**Supplementary Note: Stepwise mutation of an antibody Fv directed at a helix-turn-helix regulator**

The target was a helix-turn-helix transcriptional regulator from Levilactobacillus brevis, and the binder was an antibody Fv with one heavy-chain and one light-chain variable domain. Residues are numbered sequentially along each chain shown.

Target sequence: MELAEIIGENLRVLMAISKIRVGELSTKSGISRNTITTLRKGKFKMIQTKSLQRLADCLNVTVAQLVTPFKEE

Starting Fv, heavy chain then light chain: VH: QVQLQQSGAELVKPGASVKISCKASGYKFKYHYINWVKQRPGKGLEWIGQILALIDNANYNGKFKGKATLTADKSSSTAYMQFSSLTSEDSAVYFCARYGDSDGKSFEYWGQGTTLTVSS VL: DIQMTQTTSSLSASLGDRVSISCRASQDVLNFLNWYQQKPDGTVKLLIHYASKRASGVPSRFSGSGFGTDYSLTITNLEQEDIATYFCQQDFKNVSTFGAGTKLEIK

A model of the two together, with the target as the first chain:
């Protein structure tokens, strides 16, 4: 699985768990709604390192957790 | 039918440790944070931290780092909060709480509270 | 951390009255502001989330308003069951914080 796909899936899962939709995440992170929607799709080619850190902070995870596939048991 | 059932009241001596439990039912435990809140009389409510069993992720209010340790057991659908080195300042009612099913980080579901008394 | 201030610690009113409880944040919380009711037996219930949205099962006589740093909870047609302490909470920043509460009594 490519990195963009991992980040996209983890964003979708963490946003559902944290009860945060695109609008709230955009407001809290300062990242545009369009960018968040694109990142959630997992098909992007680039992401700013600052954006990655802001997303991790808003979702209460580390950047490492955001870029690592979750283990389902 | 979401329910959070907390363990019973605790009376402990200064310097001791205690572990308070929050047993969840009526939902898929590992996919939801369990939050912990402290209430002292006249001091209002303080958020202590939260635990997500799916990835064993605990986040803490910095005021409680080193005081409280949050864990979760997926097999029993139970979250735990352990205190160490107890003082009279730790005497309070402690709640576990979960976010609601709709948007936002508001606490829709609450446990009944656990009274902790640290007696010198 | 964002400090939440409820300047009124207790409030007395009569049945049928309209009251408002104020909550001020130390910085803009962008409507990420919730209200809780704690009954005398200690049970806690969510009333309002996102500044103005009523939680499920909450009577329409409860309403929330405000923006920026200044928020309020309004209760109309006060009933005996409304005897409780009311807390505001911000969930804008990761360290969520609460006001000290406003105790409502019926005289």
């Amino acid at each position: 699985m490519e990195l963009a796909e991992i980040i996209g899936e983890n964003l979708r899962v963490l946003m559902a768990i944290s009860k945060i939709r695109v609008g709230e995440l955009s407001t809290k992170s300062g990242i545009s709604r369009n960018t968040i929607t694109t990142l959630r799709k997992g098909k992007f080619k680039m992401i700013q390192t600052k954006s990655l850190q802001r997303l991790a902070d808003c979702l209460n995870v580390t950047v490492a957790q955001l870029v690592t596939p979750f283990k389902e048991e | 039918q979401v329910q959070l059932q907390q363990s019973g009241a605790e009376l402990v001596k200064p310097g001791a440790s205690v572990k308070i439990s929050c047993k969840a039912s009526g939902y898929k435990f590992k996919y939801h944070y369990i939050n912990w809140v402290k209430q002292r009389p006249g001091k209002g409510l303080e958020w202590i931290g939260q635990i997500l069993a799916l990835i064993d992720n605990a986040n803490y209010n910095g005021k409680f780092k080193g005081k409280a340790t949050l864990t979760a057991d997926k097999s029993s659908s139970t979250a735990y909060m352990q205190f160490s080195s107890l003082t009279s300042e730790d005497s309070a009612v402690y709640f576990c709480a979960r976010y609601g099913d709709s948007d936002g980080k508001s606490f829709e579901y609450w446990g009944q509270g656990t009274t902790l008394t640290v007696s010198s | 951390d964002i400090q939440m201030t409820q300047t009124t610690s207790s409030l007395s009113a009569s049945l049928g009255d309209r009251v408002s409880i104020s909550c001020r944040a130390s910085q803009d919380v962008l409507n990420f502001l919730n209200w809780y009711q704690q009954k005398p037996d200690g049970t806690v219930k969510l009333l309002i989330h996102y500044a103005s949205k009523r939680a499920s099962g909450v009577p329409s006589r409860f309403s929330g308003s405000g923006f920026g740093t200044d928020y309020s909870l309004t209760i109309t047609n006060l009933e005996q069951e409304d005897i409780a302490t009311y807390f505001c909470q911000q969930d804008f920043k990761n360290v969520s914080t609460f006001g000290a509460g406003t105790k409502l009594e019926i005289k």

All structures and outcomes below were computed, not measured, and real binding may differ.

The site combined a greasy patch (target Ile17 and Phe70), a charged stretch (Lys19, Arg21, Glu24 and Lys28) and a polar loop around Asn60. In the starting model, heavy-chain Tyr33 and Leu52 packed against Ile17, and heavy-chain Ile55 against Phe70. The side chains of heavy-chain Gln50, Asn57 and Asn59 hydrogen-bonded to Asn60. Heavy-chain Asp103 formed a salt bridge with Arg21, while light-chain Phe32 and Phe92 lay over the Glu24 to Lys28 stretch. Each step below altered the best design so far, called the parent.

1. The mutations were arginine in place of heavy-chain Lys30, phenylalanine in place of heavy-chain Asn59, arginine in place of heavy-chain Gly100 and glycine in place of light-chain Phe92. Together they appeared to impair predicted binding to the target, and the parent was kept. Asn59, in CDR-H2, had hydrogen-bonded to the backbone of target Asn60; Phe59 only packed there. Gly92 lost most of the contact with Lys28, and the Asp103 salt bridge to Arg21 disappeared. Lost polar pairing may have contributed, but the four effects cannot be separated.

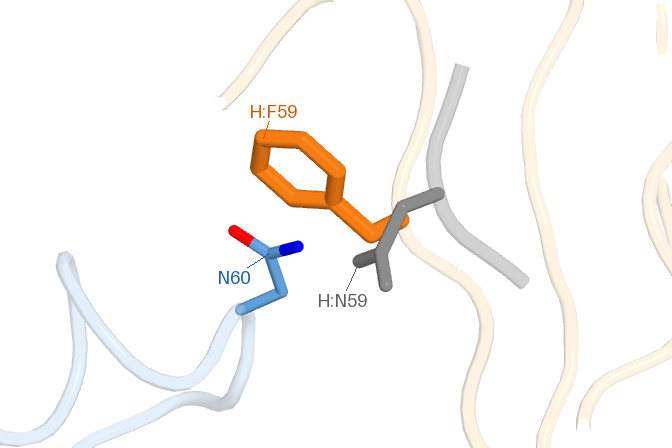
Phenylalanine in place of heavy-chain Asn59, beside target Asn60 (old side chain gray, new one orange, target residues blue). Only one of the repeated predictions is pictured each time, with dashes for its possible hydrogen bonds; the description keeps to bonds found in a majority of the models.

2. The next mutations were arginine in place of heavy-chain Lys30, serine in place of heavy-chain Tyr33, arginine in place of heavy-chain Tyr99 and tyrosine in place of light-chain Phe92. Of the two, the parent and the variant, the better predicted binder of the target was the parent, which was retained. Tyr33, in CDR-H1, had packed on target Ile17, and Tyr99, in CDR-H3, on Ser18 and Lys19. The variant could not be placed reliably, so its new contacts are unknown. Serine offers far less surface to Ile17, and Arg99 would bring positive charge towards Lys19; either may have hurt.

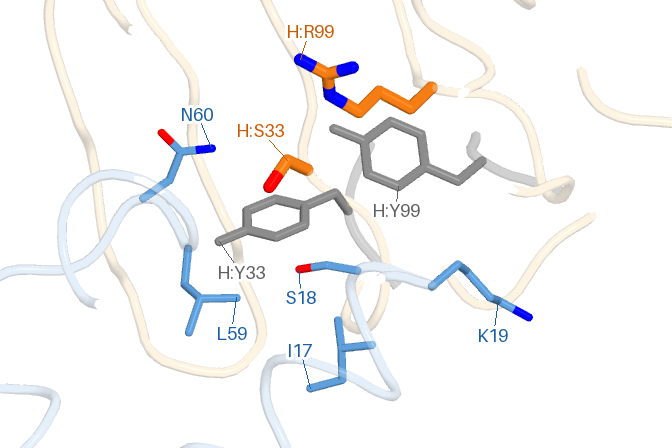
Serine in place of heavy-chain Tyr33 and arginine in place of heavy-chain Tyr99, with target Ile17, Ser18, Lys19, Leu59 and Asn60.

3. This step combined aspartate in place of heavy-chain Tyr33, methionine in place of heavy-chain Ile55, histidine in place of heavy-chain Tyr99 and valine in place of light-chain Leu30. Owing to these mutations, the complex was predicted to weaken, and the parent stayed. The parent had Tyr33 against target Ile17, Ile55 against Phe70, Tyr99 against Ser18 and Lys19, and Leu30, in CDR-L1, against Thr27. No trustworthy arrangement emerged for the replacements. A charged aspartate is a poor match for greasy Ile17, a plausible but unproven contributor.

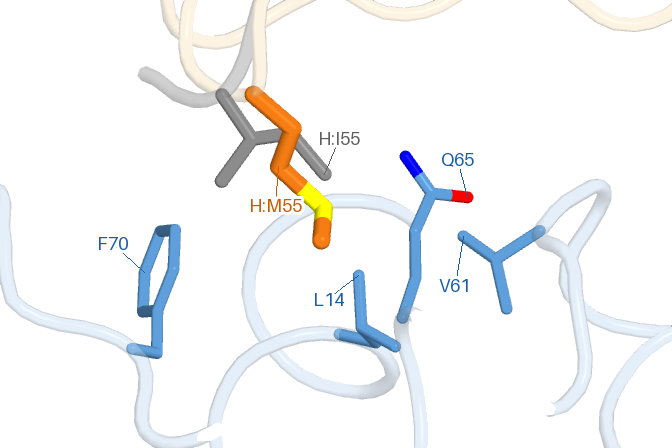
Methionine in place of heavy-chain Ile55, with target Leu14, Val61, Gln65 and Phe70.

4. Valine in place of heavy-chain Ala58, in CDR-H2, appeared to improve predicted binding to the target, and the mutation was carried forward. Neither side chain had a lasting contact with the target. Nearby, however, heavy-chain Leu54 now packed on Phe70, and Ile55 gained packing on Gln65 and a hydrogen bond to it through its own backbone. Light-chain contacts with Thr27 were lost. The benefit may have been indirect, through the rest of the loop, but the contacts do not show how.

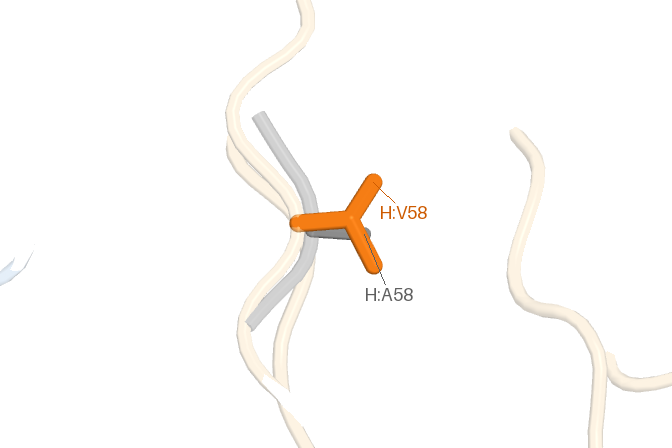
Valine in place of heavy-chain Ala58, with no target residue close enough to be drawn.

5. The mutation was tyrosine in place of heavy-chain Leu52, in CDR-H2. Of the two, the parent and the Tyr52 variant, the better predicted binder was the parent, by a large margin, so Leu52 was kept. Leu52 had packed on target Ile17, a contact between two greasy side chains. The variant's pose was too uncertain to read. Tyrosine is bulkier and carries a polar hydroxyl, which may have suited this spot poorly.

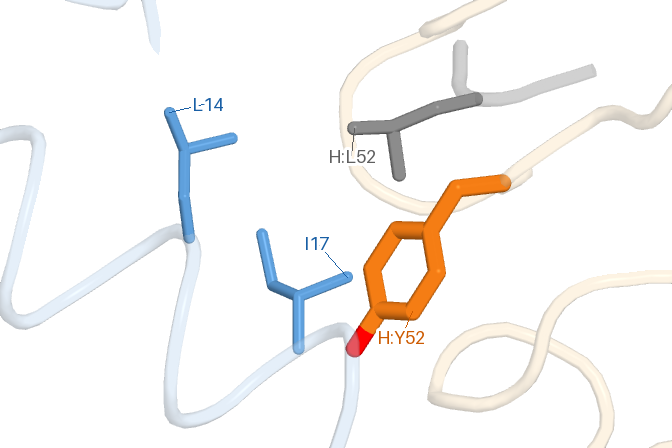
Tyrosine in place of heavy-chain Leu52, with target Leu14 and Ile17.

6. Owing to glutamine in place of light-chain Phe32, in CDR-L1, the complex was predicted to strengthen greatly, and Gln32 joined the parent. Phe32 had packed on target Glu24 and Lys28; Gln32 hydrogen-bonded to both. The gain came despite the loss of two other hydrogen bonds, from heavy-chain Gln50 to Asn60 and from the backbone of light-chain Asp91 to Lys28. A polar side chain probably suited these two charged neighbors better than a greasy ring.

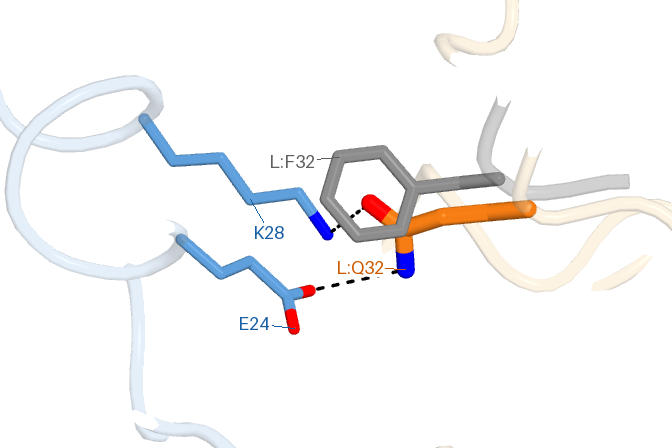
Glutamine in place of light-chain Phe32, with target Glu24 and Lys28.

7. Arginine in place of heavy-chain Lys105, in CDR-H3, appeared to impair predicted binding to the target severely, and the parent was kept. Lys105 had packed on target Ser18, whereas the arginine variant had no dependable pose. Because both residues are positively charged, loss of charge cannot be the reason; arginine's larger, differently shaped end group may have fitted less well.

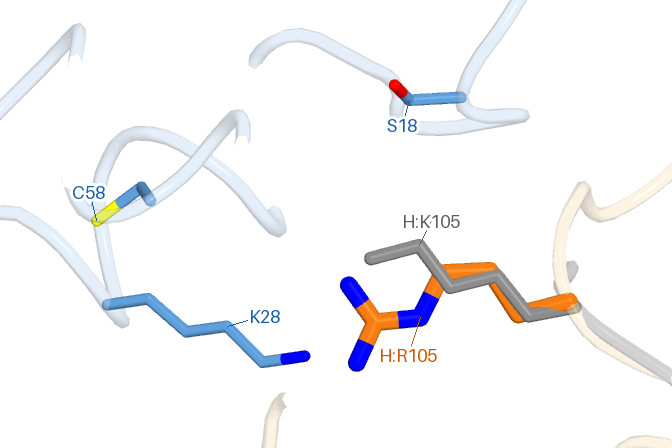
Arginine in place of heavy-chain Lys105, laid onto the parent's pose, with target Ser18, Lys28 and Cys58.

8. The mutations were arginine in place of heavy-chain Tyr31, asparagine in place of heavy-chain Gly104, tryptophan in place of light-chain Phe92 and leucine in place of light-chain Asn94. Of the two, the parent and the variant, the better predicted binder was the variant, and all four were carried forward. Tyr31 had made only slight contact with target Ile17 and Glu72, while Arg31 formed a salt bridge with Glu72. Trp92 spread over Glu24, Thr27 and Lys28, keeping its backbone hydrogen bond to Lys28. Leu94 still packed on Asn60 but gave up a hydrogen bond to the backbone of Asp57. Heavy-chain Lys105 shifted from Ser18 to Lys19 and gained a salt bridge with Glu24, while Gln32 lost both its hydrogen bonds. Opposite charge at Arg31 and a broader aromatic surface at Trp92 plausibly helped, but the credit cannot be divided.

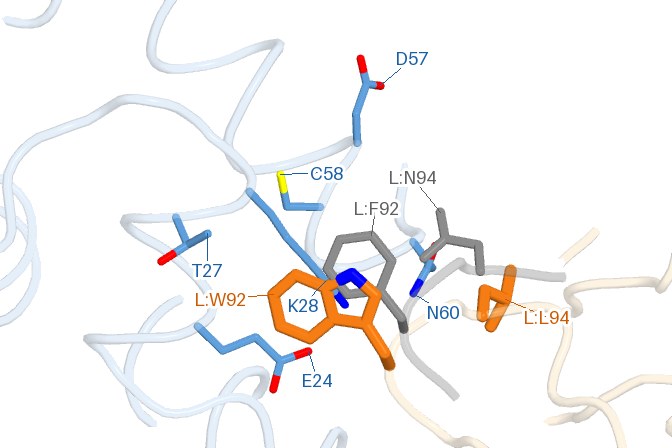
Tryptophan in place of light-chain Phe92 and leucine in place of light-chain Asn94, with target Glu24, Thr27, Lys28, Asp57, Cys58 and Asn60.

9. Owing to leucine in place of heavy-chain Asn104, in CDR-H3, the complex was predicted to stay about as strong as before, and the parent was unchanged. Both side chains only grazed target Lys19. With so little contact at stake, the swap from polar to greasy probably had little to act on.

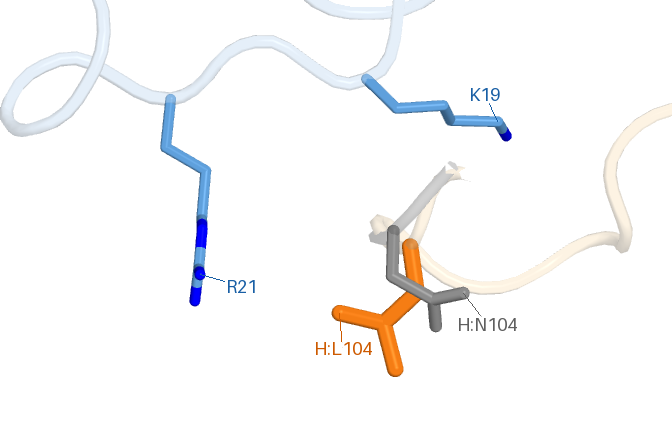
Leucine in place of heavy-chain Asn104, with target Lys19 and Arg21.

10. Arginine in place of heavy-chain Lys30, in CDR-H1, appeared to impair predicted binding to the target, this time as a single mutation, and Lys30 was kept. Lys30 had lightly touched target Glu72; Arg30 lightly touched Lys71, Glu72 and Glu73. The salt bridge between heavy-chain Asp103 and Arg21 was also lost. The positive charge was unchanged, and the local contacts do not clearly explain the decline.

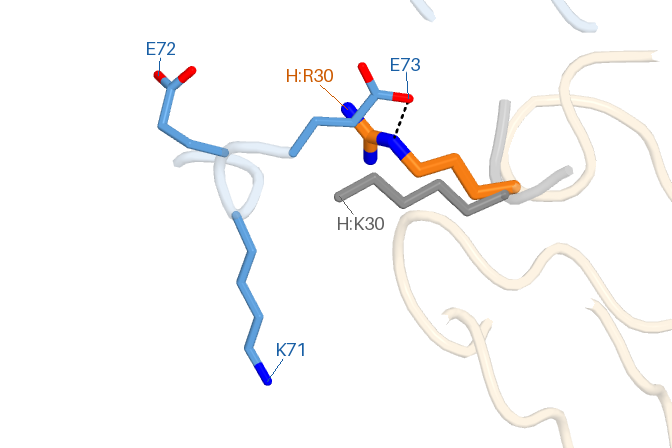
Arginine in place of heavy-chain Lys30, with target Lys71, Glu72 and Glu73.

11. The mutation was threonine in place of heavy-chain Ile55, in CDR-H2. Of the two, the parent and the Thr55 variant, the better predicted binder was the parent, by far, and it was retained. Thr55 kept the backbone hydrogen bond to target Gln65 and the packing on Phe70, but lost the packing on Gln65. Heavy-chain Asn59 also lost its hydrogen bond to Asn60, and light-chain Leu94 its packing there. Threonine's smaller greasy surface probably anchored the loop less well.

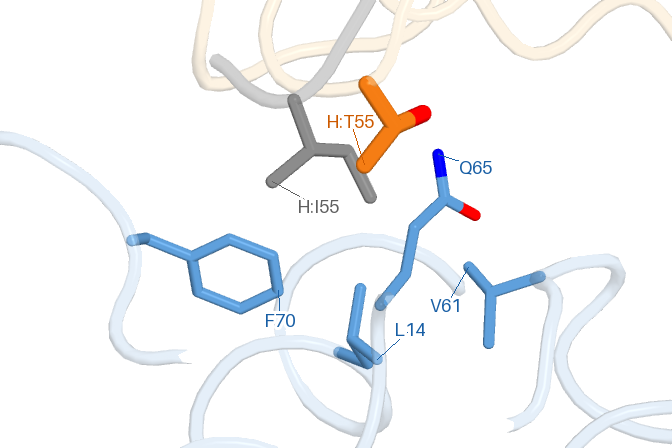
Threonine in place of heavy-chain Ile55, with target Leu14, Val61, Gln65 and Phe70.

12. Owing to isoleucine in place of heavy-chain Asp103, in CDR-H3, the complex was predicted to weaken, and Asp103 stayed. Asp103 had both packed on target Arg21 and formed a salt bridge with it. Ile103 kept the packing alone, so the lost charge pairing is the likely cause.

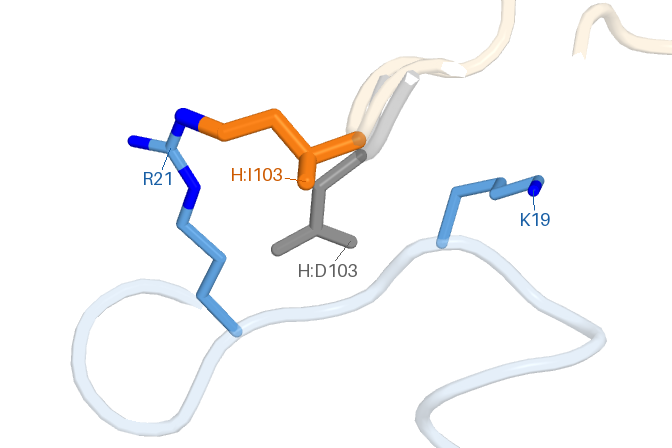
Isoleucine in place of heavy-chain Asp103, with target Lys19 and Arg21.

13. Asparagine in place of light-chain Gln32, in CDR-L1, appeared to have almost no effect on predicted binding to the target, and Gln32 was kept. In this parent, Gln32 merely brushed target Glu24, and the shorter Asn32 had no steady contact. Little was therefore lost, which may explain the even result.

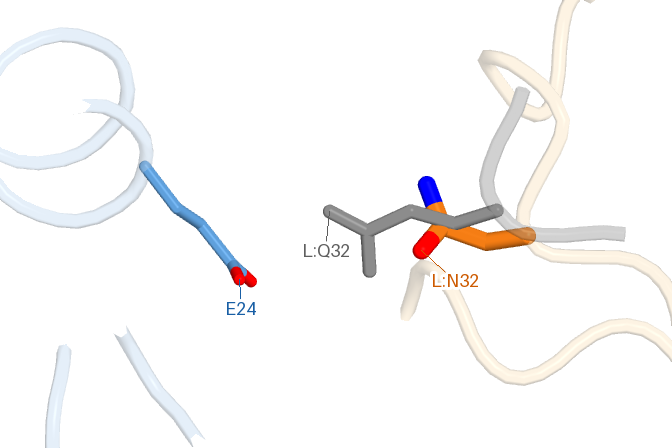
Asparagine in place of light-chain Gln32, with target Glu24.

14. This step combined threonine in place of heavy-chain Lys30, glycine in place of heavy-chain Asn104, arginine in place of heavy-chain Lys105 and histidine in place of light-chain Ala55. Of the two, the parent and the variant, the better predicted binder was the parent, by a wide margin, and it was kept. Lys105 had packed on target Lys19 and paired with Glu24; Arg105 scarcely reached Lys19 and lost the salt bridge. Thr30 and Gly104 gave up slight contacts, and position 55 touched nothing before or after. The lost charge pairing may have mattered most, though the mutations were not tested apart here.

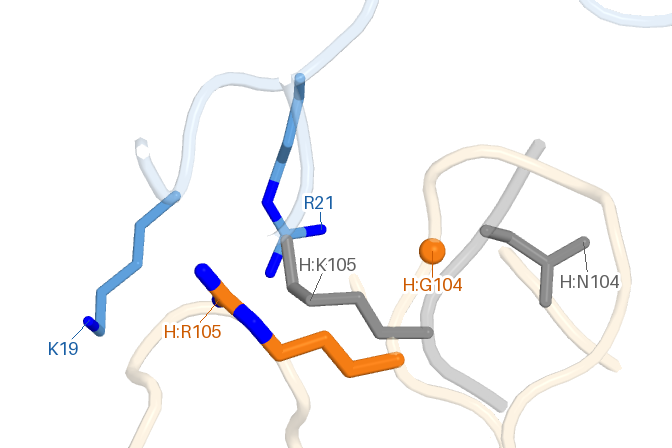
Arginine in place of heavy-chain Lys105 and glycine in place of heavy-chain Asn104, with the old binder laid onto the new pose and target Lys19 and Arg21 drawn.

15. The mutations were glutamine in place of heavy-chain Leu54, valine in place of heavy-chain Ile55, threonine in place of heavy-chain Ser102 and glutamate in place of heavy-chain Asp103. Owing to them, the complex was predicted to weaken greatly, and the parent was retained. Leu54 and Ile55 had packed on target Phe70, the backbone of Ser102 had hydrogen-bonded to Lys19, and Asp103 had paired with Arg21. The variant's interface could not be modelled with confidence. Polar Gln54 may have suited Phe70 poorly, but no single mutation can be blamed.

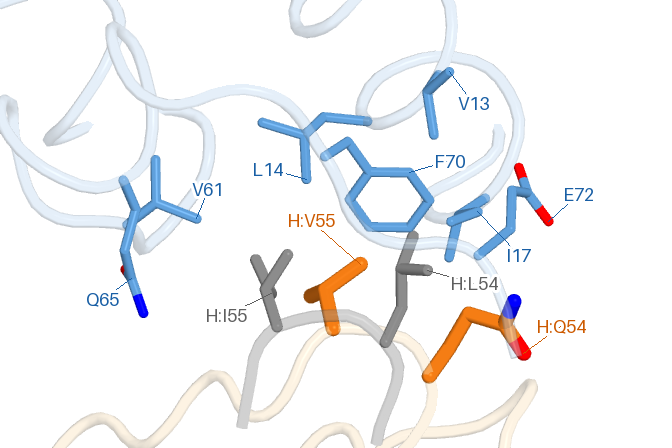
Valine in place of heavy-chain Ile55 and glutamine in place of heavy-chain Leu54, with target Val13, Leu14, Ile17, Val61, Gln65, Phe70 and Glu72.

16. Phenylalanine in place of heavy-chain Asp101, in CDR-H3, appeared to impair predicted binding to the target, and Asp101 was kept. Both side chains made only marginal contact with target Lys19. Removing a negative charge near that lysine may have cost something, but the contacts alone do not settle it.

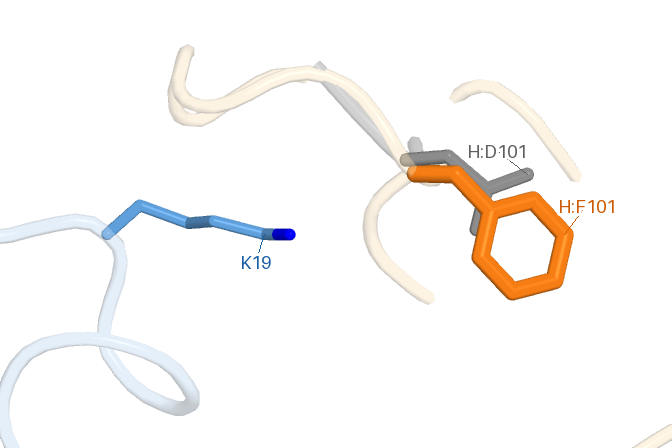
Phenylalanine in place of heavy-chain Asp101, with target Lys19.

17. The mutation was serine in place of heavy-chain Lys105. Of the two, the parent and the Ser105 variant, the better predicted binder was the parent, by a large margin, and Lys105 was kept. Ser105 had no steady contact, losing the packing on target Lys19 and the salt bridge with Glu24. Heavy-chain Asp103 also lost Arg21, and Tyr99 lost Lys19, while Asn104 gained packing on Ser18. Serine is short and uncharged, so it probably could not replace lysine's reach or charge.

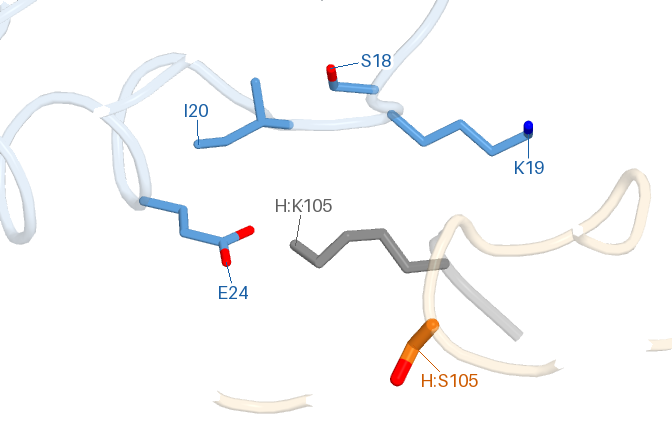
Serine in place of heavy-chain Lys105, with target Ser18, Lys19, Ile20 and Glu24.

The best design overall was the variant from step 8, predicted to bind far better than the starting Fv. It carried heavy-chain Arg31, Val58 and Asn104 and light-chain Gln32, Trp92 and Leu94.

Final Fv, heavy chain then light chain: VH: QVQLQQSGAELVKPGASVKISCKASGYKFKRHYINWVKQRPGKGLEWIGQILALIDNVNYNGKFKGKATLTADKSSSTAYMQFSSLTSEDSAVYFCARYGDSDNKSFEYWGQGTTLTVSS VL: DIQMTQTTSSLSASLGDRVSISCRASQDVLNQLNWYQQKPDGTVKLLIHYASKRASGVPSRFSGSGFGTDYSLTITNLEQEDIATYFCQQDWKLVSTFGAGTKLEIK

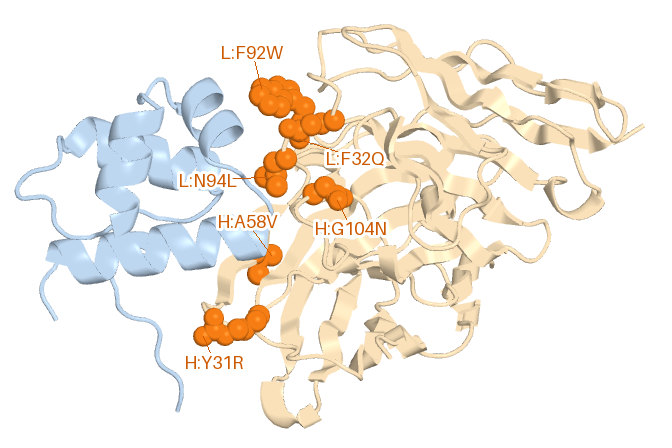
The whole final complex, with the target in pale blue, the binder in pale orange and the side chains that differ from the start as orange spheres.

**What this target wants from a binder**

The predictions favor a greasy heavy-chain CDR-H2 against target Ile17 and Phe70. Leu52 and Ile55 are the clearest anchors: tyrosine at 52 and threonine at 55 were each strongly unfavorable alone. Leu54 and Tyr33 also fit this pattern, but their replacements were tested only in groups. Valine at 58 is favored despite making no direct contact.

In heavy-chain CDR-H3, charge and shape both appear to count. An acid at 103 is favored opposite Arg21, with aspartate the safe choice, since glutamate was tried only in a losing group. Lysine at 105 is favored near Glu24, and neither arginine nor serine replaced it. Aspartate at 101 and lysine at 30 are best left alone, though the reasons are less clear. Position 104 tolerates asparagine or leucine.

On the light chain, a polar residue at 32 is favored over phenylalanine, with glutamine and asparagine about equal in the later background. Tryptophan at 92 and leucine at 94, like heavy-chain Arg31 facing Glu72, came with a predicted gain, but only as a group. Above all, the predictions advise against trimming the greasy anchors or breaking the charge pairs with Arg21 and Glu24.